# Reading a nanobody interface with a nitroreductase

The target is a nitroreductase from unclassified Mycobacteroides: MTIDREYAPSPTDWVREQADAYEASNGTEAADFQGIPIVLLTTVGAKSGKLRKSPLIRIEHEGQYAVVASNGGQTSHPAWYGNIVKNPRVTLQDGAERREYVARQVDGAEYGQWWQRGVDVYSGFTGYIDTANRTIPIFVLSPVEDGA

The starting binder is a nanobody (VHH): QVQLQESGGGLVAAGGSLRLSCAASGNISSNYVVGWYRQAPGKERELVASIISDGNTYYADSVKGRFTISRDNAKNTVYLAMASLKPEDTAVYYCAAGRLDGGLSLYRWRRNPDYWGQGTQVTVSS

Structure prediction before any mutation:
Amino acid sequence: MTIDREYAPSPTDWVREQADAYEASNGTEAADFQGIPIVLLTTVGAKSGKLRKSPLIRIEHEGQYAVVASNGGQTSHPAWYGNIVKNPRVTLQDGAERREYVARQVDGAEYGQWWQRGVDVYSGFTGYIDTANRTIPIFVLSPVEDGA
Amino acid sequence: QVQLQESGGGLVAAGGSLRLSCAASGNISSNYVVGWYRQAPGKERELVASIISDGNTYYADSVKGRFTISRDNAKNTVYLAMASLKPEDTAVYYCAAGRLDGGLSLYRWRRNPDYWGQGTQVTVSS
């Protein structure tokens, strides 16, 4: 579905360059970090209402995705965390595929399953636990059914 | 806080080999990308090779097949084995490390690594 909102490129150069390259190449460039696969998350800015794009580690299972708000193990959440909390309807590009999803924050056993899937993709997630004094949020993205 | 110290540079004839070492103070065994940049006189600094904790590597096209990056986590050290050296490889080689956060990005890593070593000169004579 086409989103009418204006794209607000990241003020952080490397985020913007990767997001733009990923999108312009239809997911054939900037699509991995040394073999670790990348997806492009689009959220609605909590304050601006504009589209924000974030390259993230691809964590997929049976048509659902997880996005991990690790922020590199820092104590603050990434900016897109607040965006999803305010508006859980997001777009995810995975290679050439673009779909809308509804994000749901997970806990308990479901959190543990998705955390392990994330660690299987990038073992460095385990190091972030050591630097955080709290649970790193995980959102599970479920497809929005296409309207007929 | 991470400090990086390079060693192993020097003068070598074309076709020769060198092995650079980058010893880190502080744990770089996870959540870091570590690699080597080089800067020839009058040129921009360029990423040559890098490695992450999962063992995945990157090589610039100009060095593929000739250079090998590796790490020894027990010694907290990253190596660059350089073979078949050419005069064009002459440069100051810098060890650099970047924290992996927020999203993995070669664009962050390429532009502004978090830590730099002081550099070691490699000179390849023809």
């Amino acid at each position: 579905m086409t989103i009418d909102r204006e794209y607000a490129p990241s003020p952080t150069d490397w985020v913007r360059e990767q997001a733009d390259a990923y999108e312009a190449s239809n997911g054939t460039e900037a699509a991995d970090f040394q073999g670790i696969p990348i997806v492009l998350l689009t959220t609605v800015g909590a304050k601006s209402g504009k589209l924000r794009k974030s390259p993230l580690i691809r964590i997929e299972h049976e048509g659902q995705y997880a996005v991990v708000a690790s922020n590199g193990g820092q104590t603050s959440h990434p900016a897109w965390y607040g965006n999803i909390v305010k508006n859980p309807r997001v777009t995810l590009q995975d290679g050439a595929e673009r779909r809308e999803y509804v994000a749901r924050q997970v806990d308990g056993a479901e959190y543990g399953q998705w955390w392990q899937r994330g660690v299987d993709v990038y073992s460095g997630f385990t190091g972030y636990i050591d630097t955080a004094n709290r649970t790193i949020p995980i959102f599970v993205l479920s497809p929005v059914e296409d309207g007929a | 806080q991470v400090q990086l110290q390079e060693s192993g540079g020097g003068l070598v004839a074309a076709g020769g080999s060198l092995r650079l070492s980058c010893a880190a103070s502080g744990n770089i065994s996870s959540n870091y990308v570590v690699g080597w940049y080089r800067q020839a006189p009058g040129k921009e600094r360029e990423l040559v090779a890098s490695i992450i904790s999962d063992g995945n590597t990157y090589y610039a096209d100009s060095v593929k097949g000739r250079f090998t990056i590796s790490r020894d986590n027990a010694k907290n050290t990253v190596y660059l084995a350089m073979a078949s050296l050419k005069p064009e490889d002459t440069a100051v080689y810098y060890c650099a490390a970047g924290r992996l956060d927020g999203g993995l990005s070669l664009y962050r890593w390429r532009r502004n690594p978090d830590y730099w070593g002081q550099g070691t000169q490699v000179t390849v004579s023809s």

The site combines a target loop bearing Phe33 and Gln34, a helix bearing Trp14, Glu17 and Gln18, and a stretch from Tyr122 to Tyr128. All three of the nanobody's binding loops, CDR1 to CDR3, reach it.

Numbering runs sequentially along each chain and follows no antibody scheme. Mutations are always in the binder, and each variant is compared with the reference, the best design so far. Nothing here is measured: the structures are predicted, and every effect on binding is judged computationally from them.

## 1. Val33 to Trp

Val33 in CDR1 rests against target Phe33. The thing to know about this mutation is that it weakens the predicted interaction. The variant cannot be placed reliably, perhaps because an indole ring is too bulky for the space.

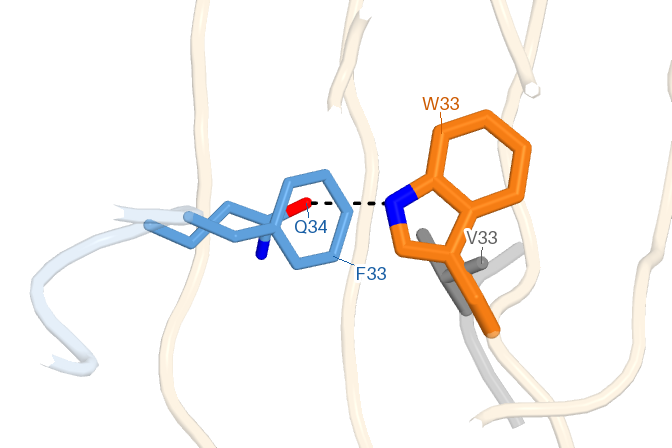
Val33 to Trp near target Phe33 and Gln34, with the old side chain gray, the new one orange and target residues blue. Dashes in these pictures mark polar contacts in a single prediction; the text counts only contacts that most of the models share.

## 2. Asn31 to Val, Asn56 to Gln

Asn31 hydrogen-bonds to the backbone of target Gly124 and touches target Tyr128, while Asn56 bonds with target Gln34. The pair is predicted to strongly disfavor complex formation. No dependable pose emerges. Valine has no polar group and glutamine moves an amide outward, so either could be responsible.

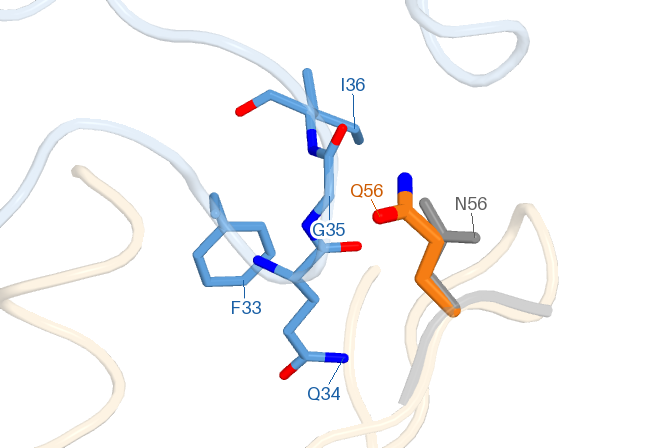
Asn56 to Gln, overlaid on the earlier pose, near target Phe33, Gln34, Gly35 and Ile36.

## 3. Val33 to Ile, Leu106 to Trp

Both original residues lie against target Phe33. As a result of these mutations, predicted affinity increases, and this variant becomes the reference. Trp106 spans target Phe33 and Gln34, while Ile33 only grazes the latter. The broader ring may supply the gain, but the pair does not separate their effects.

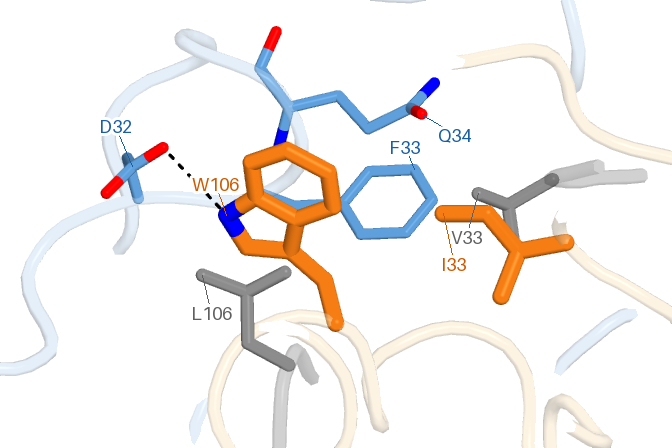
Leu106 to Trp and Val33 to Ile beside target Asp32, Phe33 and Gln34.

## 4. Ser53 to Glu, Ser105 to Asn, Trp106 to Leu

Ser53 has no stable partner, Ser105 touches target Trp14, and Trp106 covers target Phe33 and Gln34. Together these mutations strengthen the modelled interaction, and all three are carried forward.

Asn105 lies against target Trp14 and Gln18, hydrogen-bonding to the backbone of the first and to the second. Glu53 skims target Tyr122 through Gly124, and Leu106 keeps target Phe33. Asparagine's longer reach plausibly suits the helix, though the credit belongs to the set.

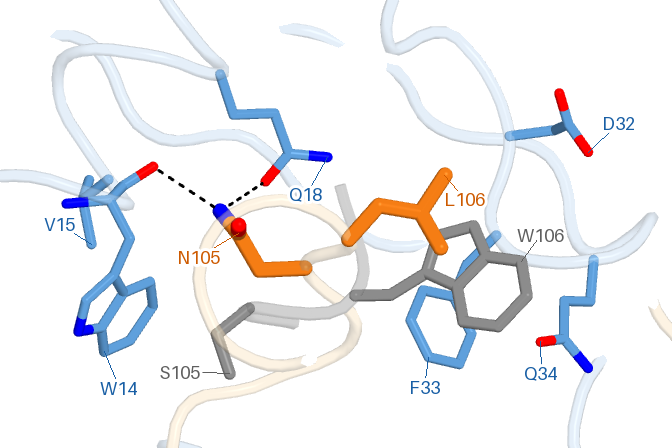
Ser105 to Asn and Trp106 to Leu near target Trp14, Gln18, Phe33 and Gln34.

## 5. Tyr107 to Val

Tyr107 in CDR3 lies across target Trp14, Glu17 and Gln18. Valine here is expected to disfavor complex formation sharply. The pose becomes uncertain; a short, branched side chain probably replaces the ring's broad surface poorly.

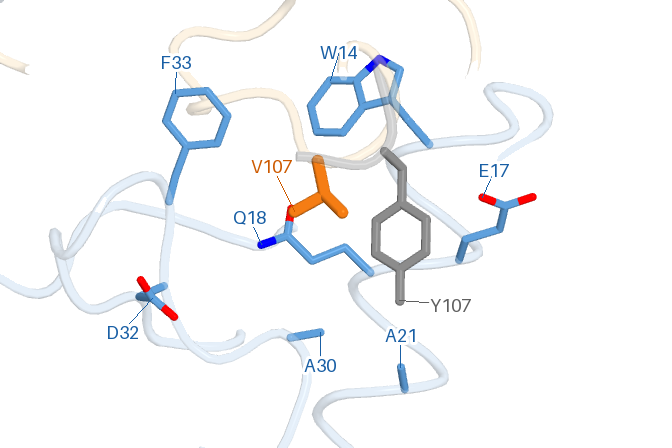
Tyr107 to Val beside target Trp14, Glu17, Gln18, Ala21 and Ala30.

## 6. Ser30 to Tyr, Asp54 to Pro, Leu104 to Arg

Ser30 brushes target Gly127, Asp54 hydrogen-bonds to target Ser123, and Leu104 nestles among target Phe33, Ile36, Ile57 and Tyr122. With these mutations, computed affinity falls steeply. There is no trustworthy structure to inspect. A charge in a hydrophobic patch is one suspect, and proline's loss of hydrogen bonding is another.

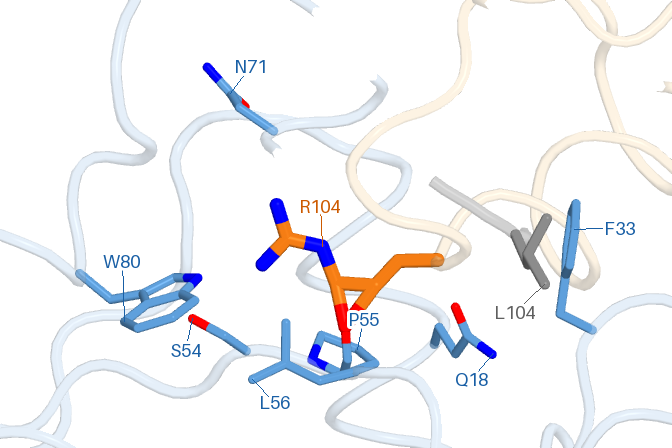
Leu104 to Arg amid target Gln18, Phe33, Pro55, Leu56, Asn71 and Trp80.

## 7. Tyr107 to Phe, Arg111 to Ile

Tyr107 covers the target's Trp14 helix, where Arg111 forms a salt bridge with target Glu17. This pair greatly weakens the predicted interaction and leaves the pose unresolved. Since phenylalanine keeps the ring, the missing charge seems the likelier cause, although the hydroxyl may matter too.

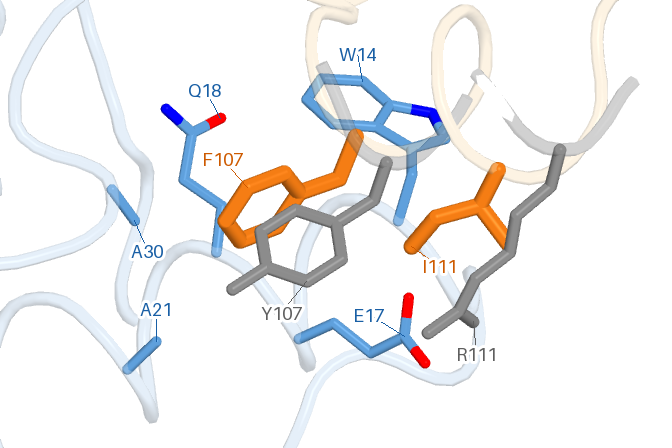
Tyr107 to Phe and Arg111 to Ile near target Trp14, Glu17 and Gln18.

## 8. Asp54 to Leu

Asp54 in CDR2 touches target Tyr122 and hydrogen-bonds to both backbone and side chain of target Ser123. Leucine likely disfavors formation of the modelled complex.

It still touches target Ser123 but cannot make those bonds. Binder Asn31 also loses its contacts, while binder Ile52 and Trp109 gain packing against target Phe33. The extra packing apparently does not repay the lost polar network.

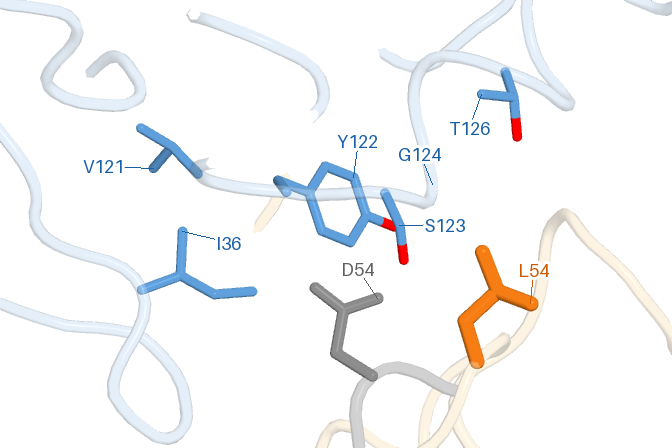
Asp54 to Leu beside target Ile36, Tyr122, Ser123 and Gly124.

## 9. Asn31 to Gln, Asn56 to Glu

Asn31 hydrogen-bonds to target Tyr122 and Gly124, and Asn56 to target Gln34. As a result of the two mutations, predicted affinity decreases.

Gln31 merely grazes target Gly127 and Thr131, whereas Glu56 still holds target Gln34 through its own backbone. Binder Asp101 also loses a bond to target Gln74. The longer amide at 31 may overshoot its partners, though it is not tested alone.

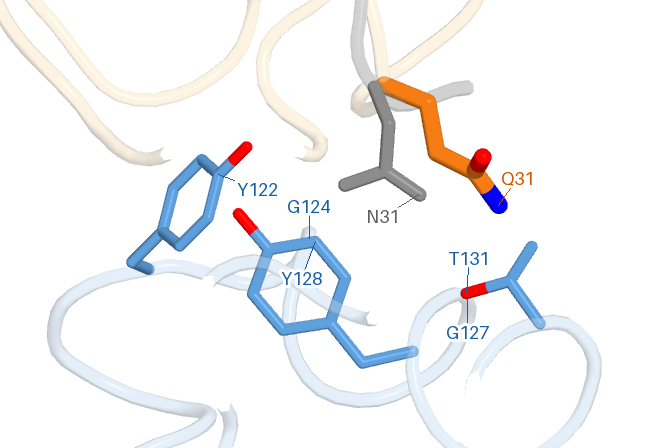
Asn31 to Gln near target Tyr122, Gly124, Gly127, Tyr128 and Thr131.

## 10. Asp54 to Phe, Arg111 to Tyr

Asp54 bonds with target Ser123, and Arg111 pairs with target Glu17. Two aromatic replacements are computed to disfavor complex formation heavily. No reliable arrangement is found, plausibly because two separate polar anchors disappear at once.

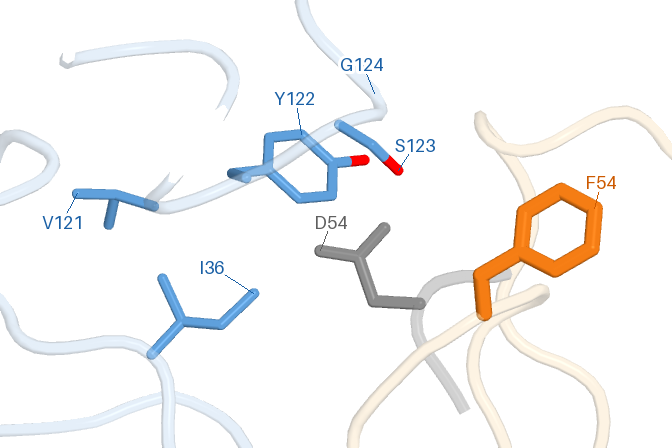
Asp54 to Phe, superposed on the earlier pose, near target Ile36, Tyr122 and Ser123.

## 11. Arg108 to His, Arg111 to Leu

These CDR3 arginines meet target Trp14 and Glu17, respectively. With both replaced, expected affinity drops sharply, and the binder's placement is unclear. All three variants that remove Arg111 fare badly, which points to its salt bridge without isolating it.

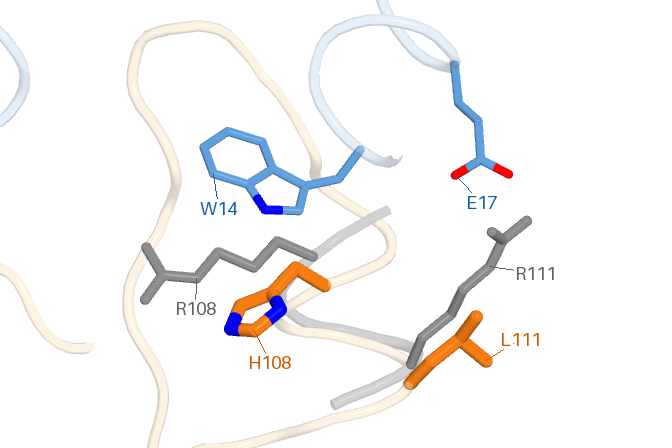
Arg108 to His and Arg111 to Leu, overlaid on the earlier pose, beside target Trp14 and Glu17.

## 12. Asp54 to Glu, Thr57 to Arg

Asp54 engages target Tyr122 and Ser123, while Thr57 only just reaches target Gln34. The thing to know about this pair is that it leaves the predicted interaction about the same, so the reference stays.

Glu54 makes no lasting contact, and Arg57 remains peripheral. Binder Glu53, however, now hydrogen-bonds to target Ser123, and binder Asn31 and Ile52 add packing, which may offset the loss.

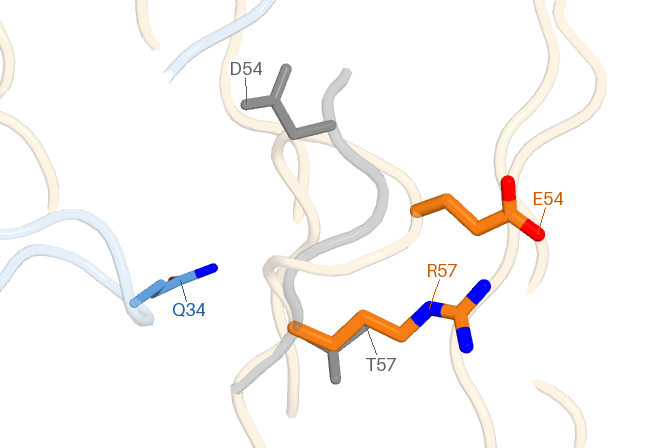
Asp54 to Glu and Thr57 to Arg with target Gln34, the old binder superposed on the new pose.

## 13. Ile33 to Val

In the reference, Ile33 sits against target Phe33. Restoring valine is predicted to favor complex formation, making this the new reference.

Val33 keeps that contact, and binder Ile52 and Trp109 join it on the same ring. Removing one methyl group may let these neighbors close in. This also suggests that isoleucine is not the source of the gain in variant 3, though the background differs.

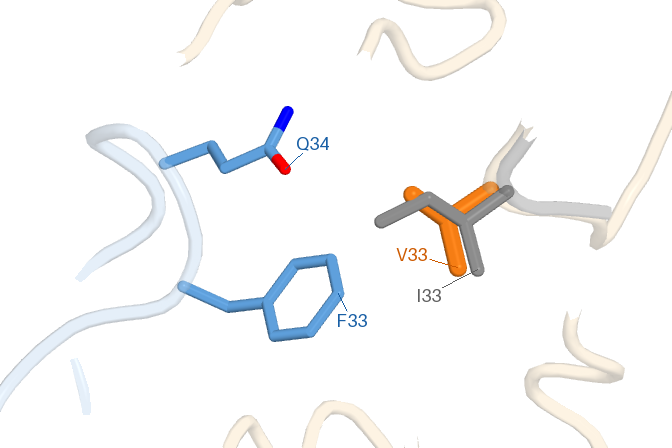
Ile33 to Val beside target Phe33 and Gln34.

## 14. Gly55 to Arg, Tyr107 to Val

Gly55 in CDR2 has no regular partner, while Tyr107 touches target Trp14, Glu17, Gln18 and Ala30. As a result of these mutations, modelled affinity decreases greatly.

Val107 retains only target Trp14, and Arg55 skims target Val119, Asp120 and Ser123. Binder Asp54 loses its hold on target Tyr122 and Ser123, although binder Glu53 bonds to the serine. Both ends of the interface appear to suffer.

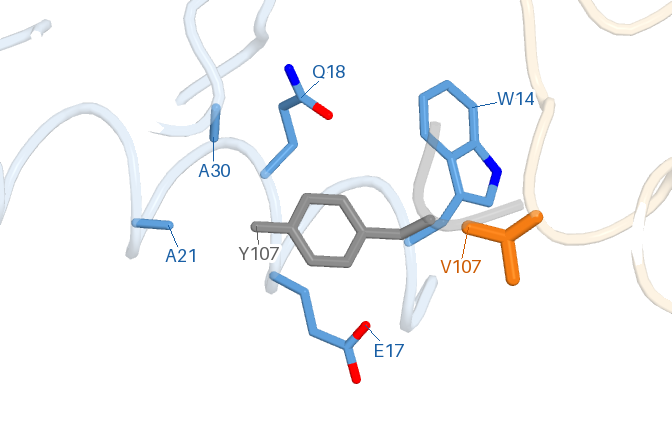
Tyr107 to Val near target Trp14, Glu17, Gln18 and Ala30.

## 15. Gly55 to Arg, Gly102 to Ser

Gly55 makes no persistent contact, and Gly102 in CDR3 brushes target Trp14. This combination is expected to disfavor complex formation.

Ser102 gains a backbone-to-backbone hydrogen bond with target Ile57. Arg55 grazes target Ser123, where binder Glu53 again takes over from Asp54. Replacing the flexible Gly55 may distort the CDR2 turn.

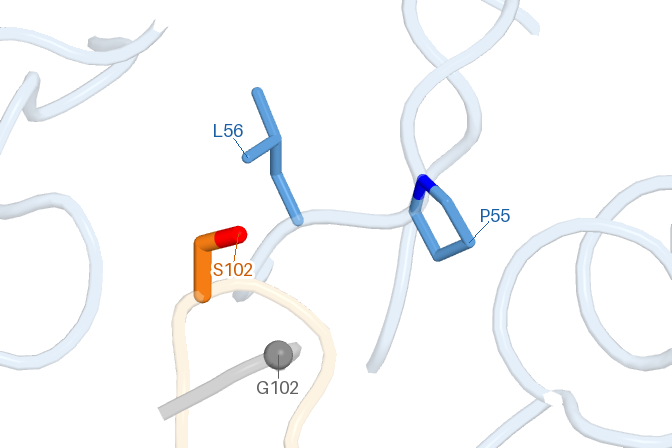
Gly102 to Ser near target Pro55 and Leu56, with the old binder overlaid on the new pose.

## 16. Gly55 to Arg, Gly102 to Ser, Tyr107 to Val

The two glycines make little or no contact, whereas Tyr107 covers the target's Trp14 helix. The trio weakens the predicted interaction, though less severely than variant 14.

Ser102 bonds to the backbones of target Ile57 and Asn71, and Val107 now reaches target Trp14, Glu17 and Gln18. As the only difference from variant 14, Ser102 seems to cushion the loss, perhaps by steadying CDR3. Binder Asp54 again loses its contacts.

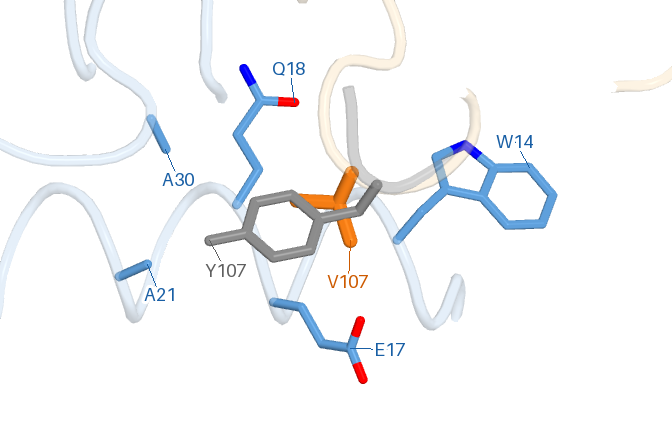
Tyr107 to Val with target Trp14, Glu17, Gln18, Ala21 and Ala30.

## What this target wants

The best design overall is variant 13: QVQLQESGGGLVAAGGSLRLSCAASGNISSNYVVGWYRQAPGKERELVASIIEDGNTYYADSVKGRFTISRDNAKNTVYLAMASLKPEDTAVYYCAAGRLDGGLNLYRWRRNPDYWGQGTQVTVSS

It differs from the start only by Ser53 to Glu and Ser105 to Asn, yet its predicted binding is far better and its interface is confidently modelled.

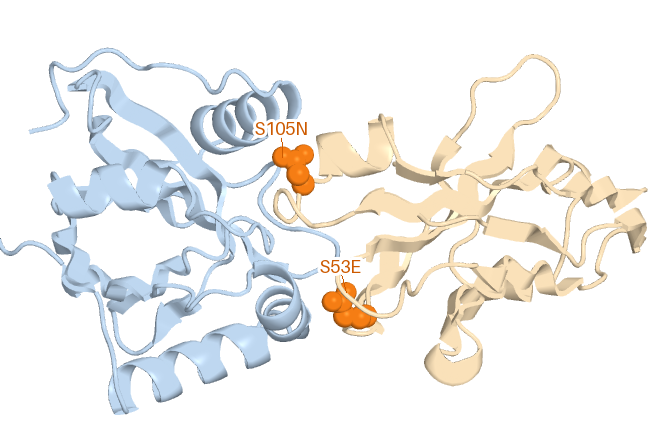
The final complex, with the target pale blue, the binder pale orange and side chains that differ from the start as orange spheres.

The predictions favor a hydrophobic cluster around target Phe33, built from binder Val33, Ile52, Leu100, Leu104, Leu106 and Trp109. At binder position 33, compact valine does better than isoleucine or tryptophan.

Around that core, they favor short polar side chains: Asn31 toward target Tyr122 and Gly124, Ser50 and Asn56 toward target Gln34, and Asp54 toward target Ser123, with Glu53 nearby. Along the target's Trp14 helix, the preferred binder offers an amide at 105, a broad ring at 107 and arginines at 108 and 111, the last opposite target Glu17.

The clearest things to avoid, each tested alone, are added bulk at binder position 33, leucine at 54 and valine at 107. Combined mutations argue more tentatively against replacing binder Asn31 or Gly55, placing a charge at 104, or giving up the Arg111 salt bridge.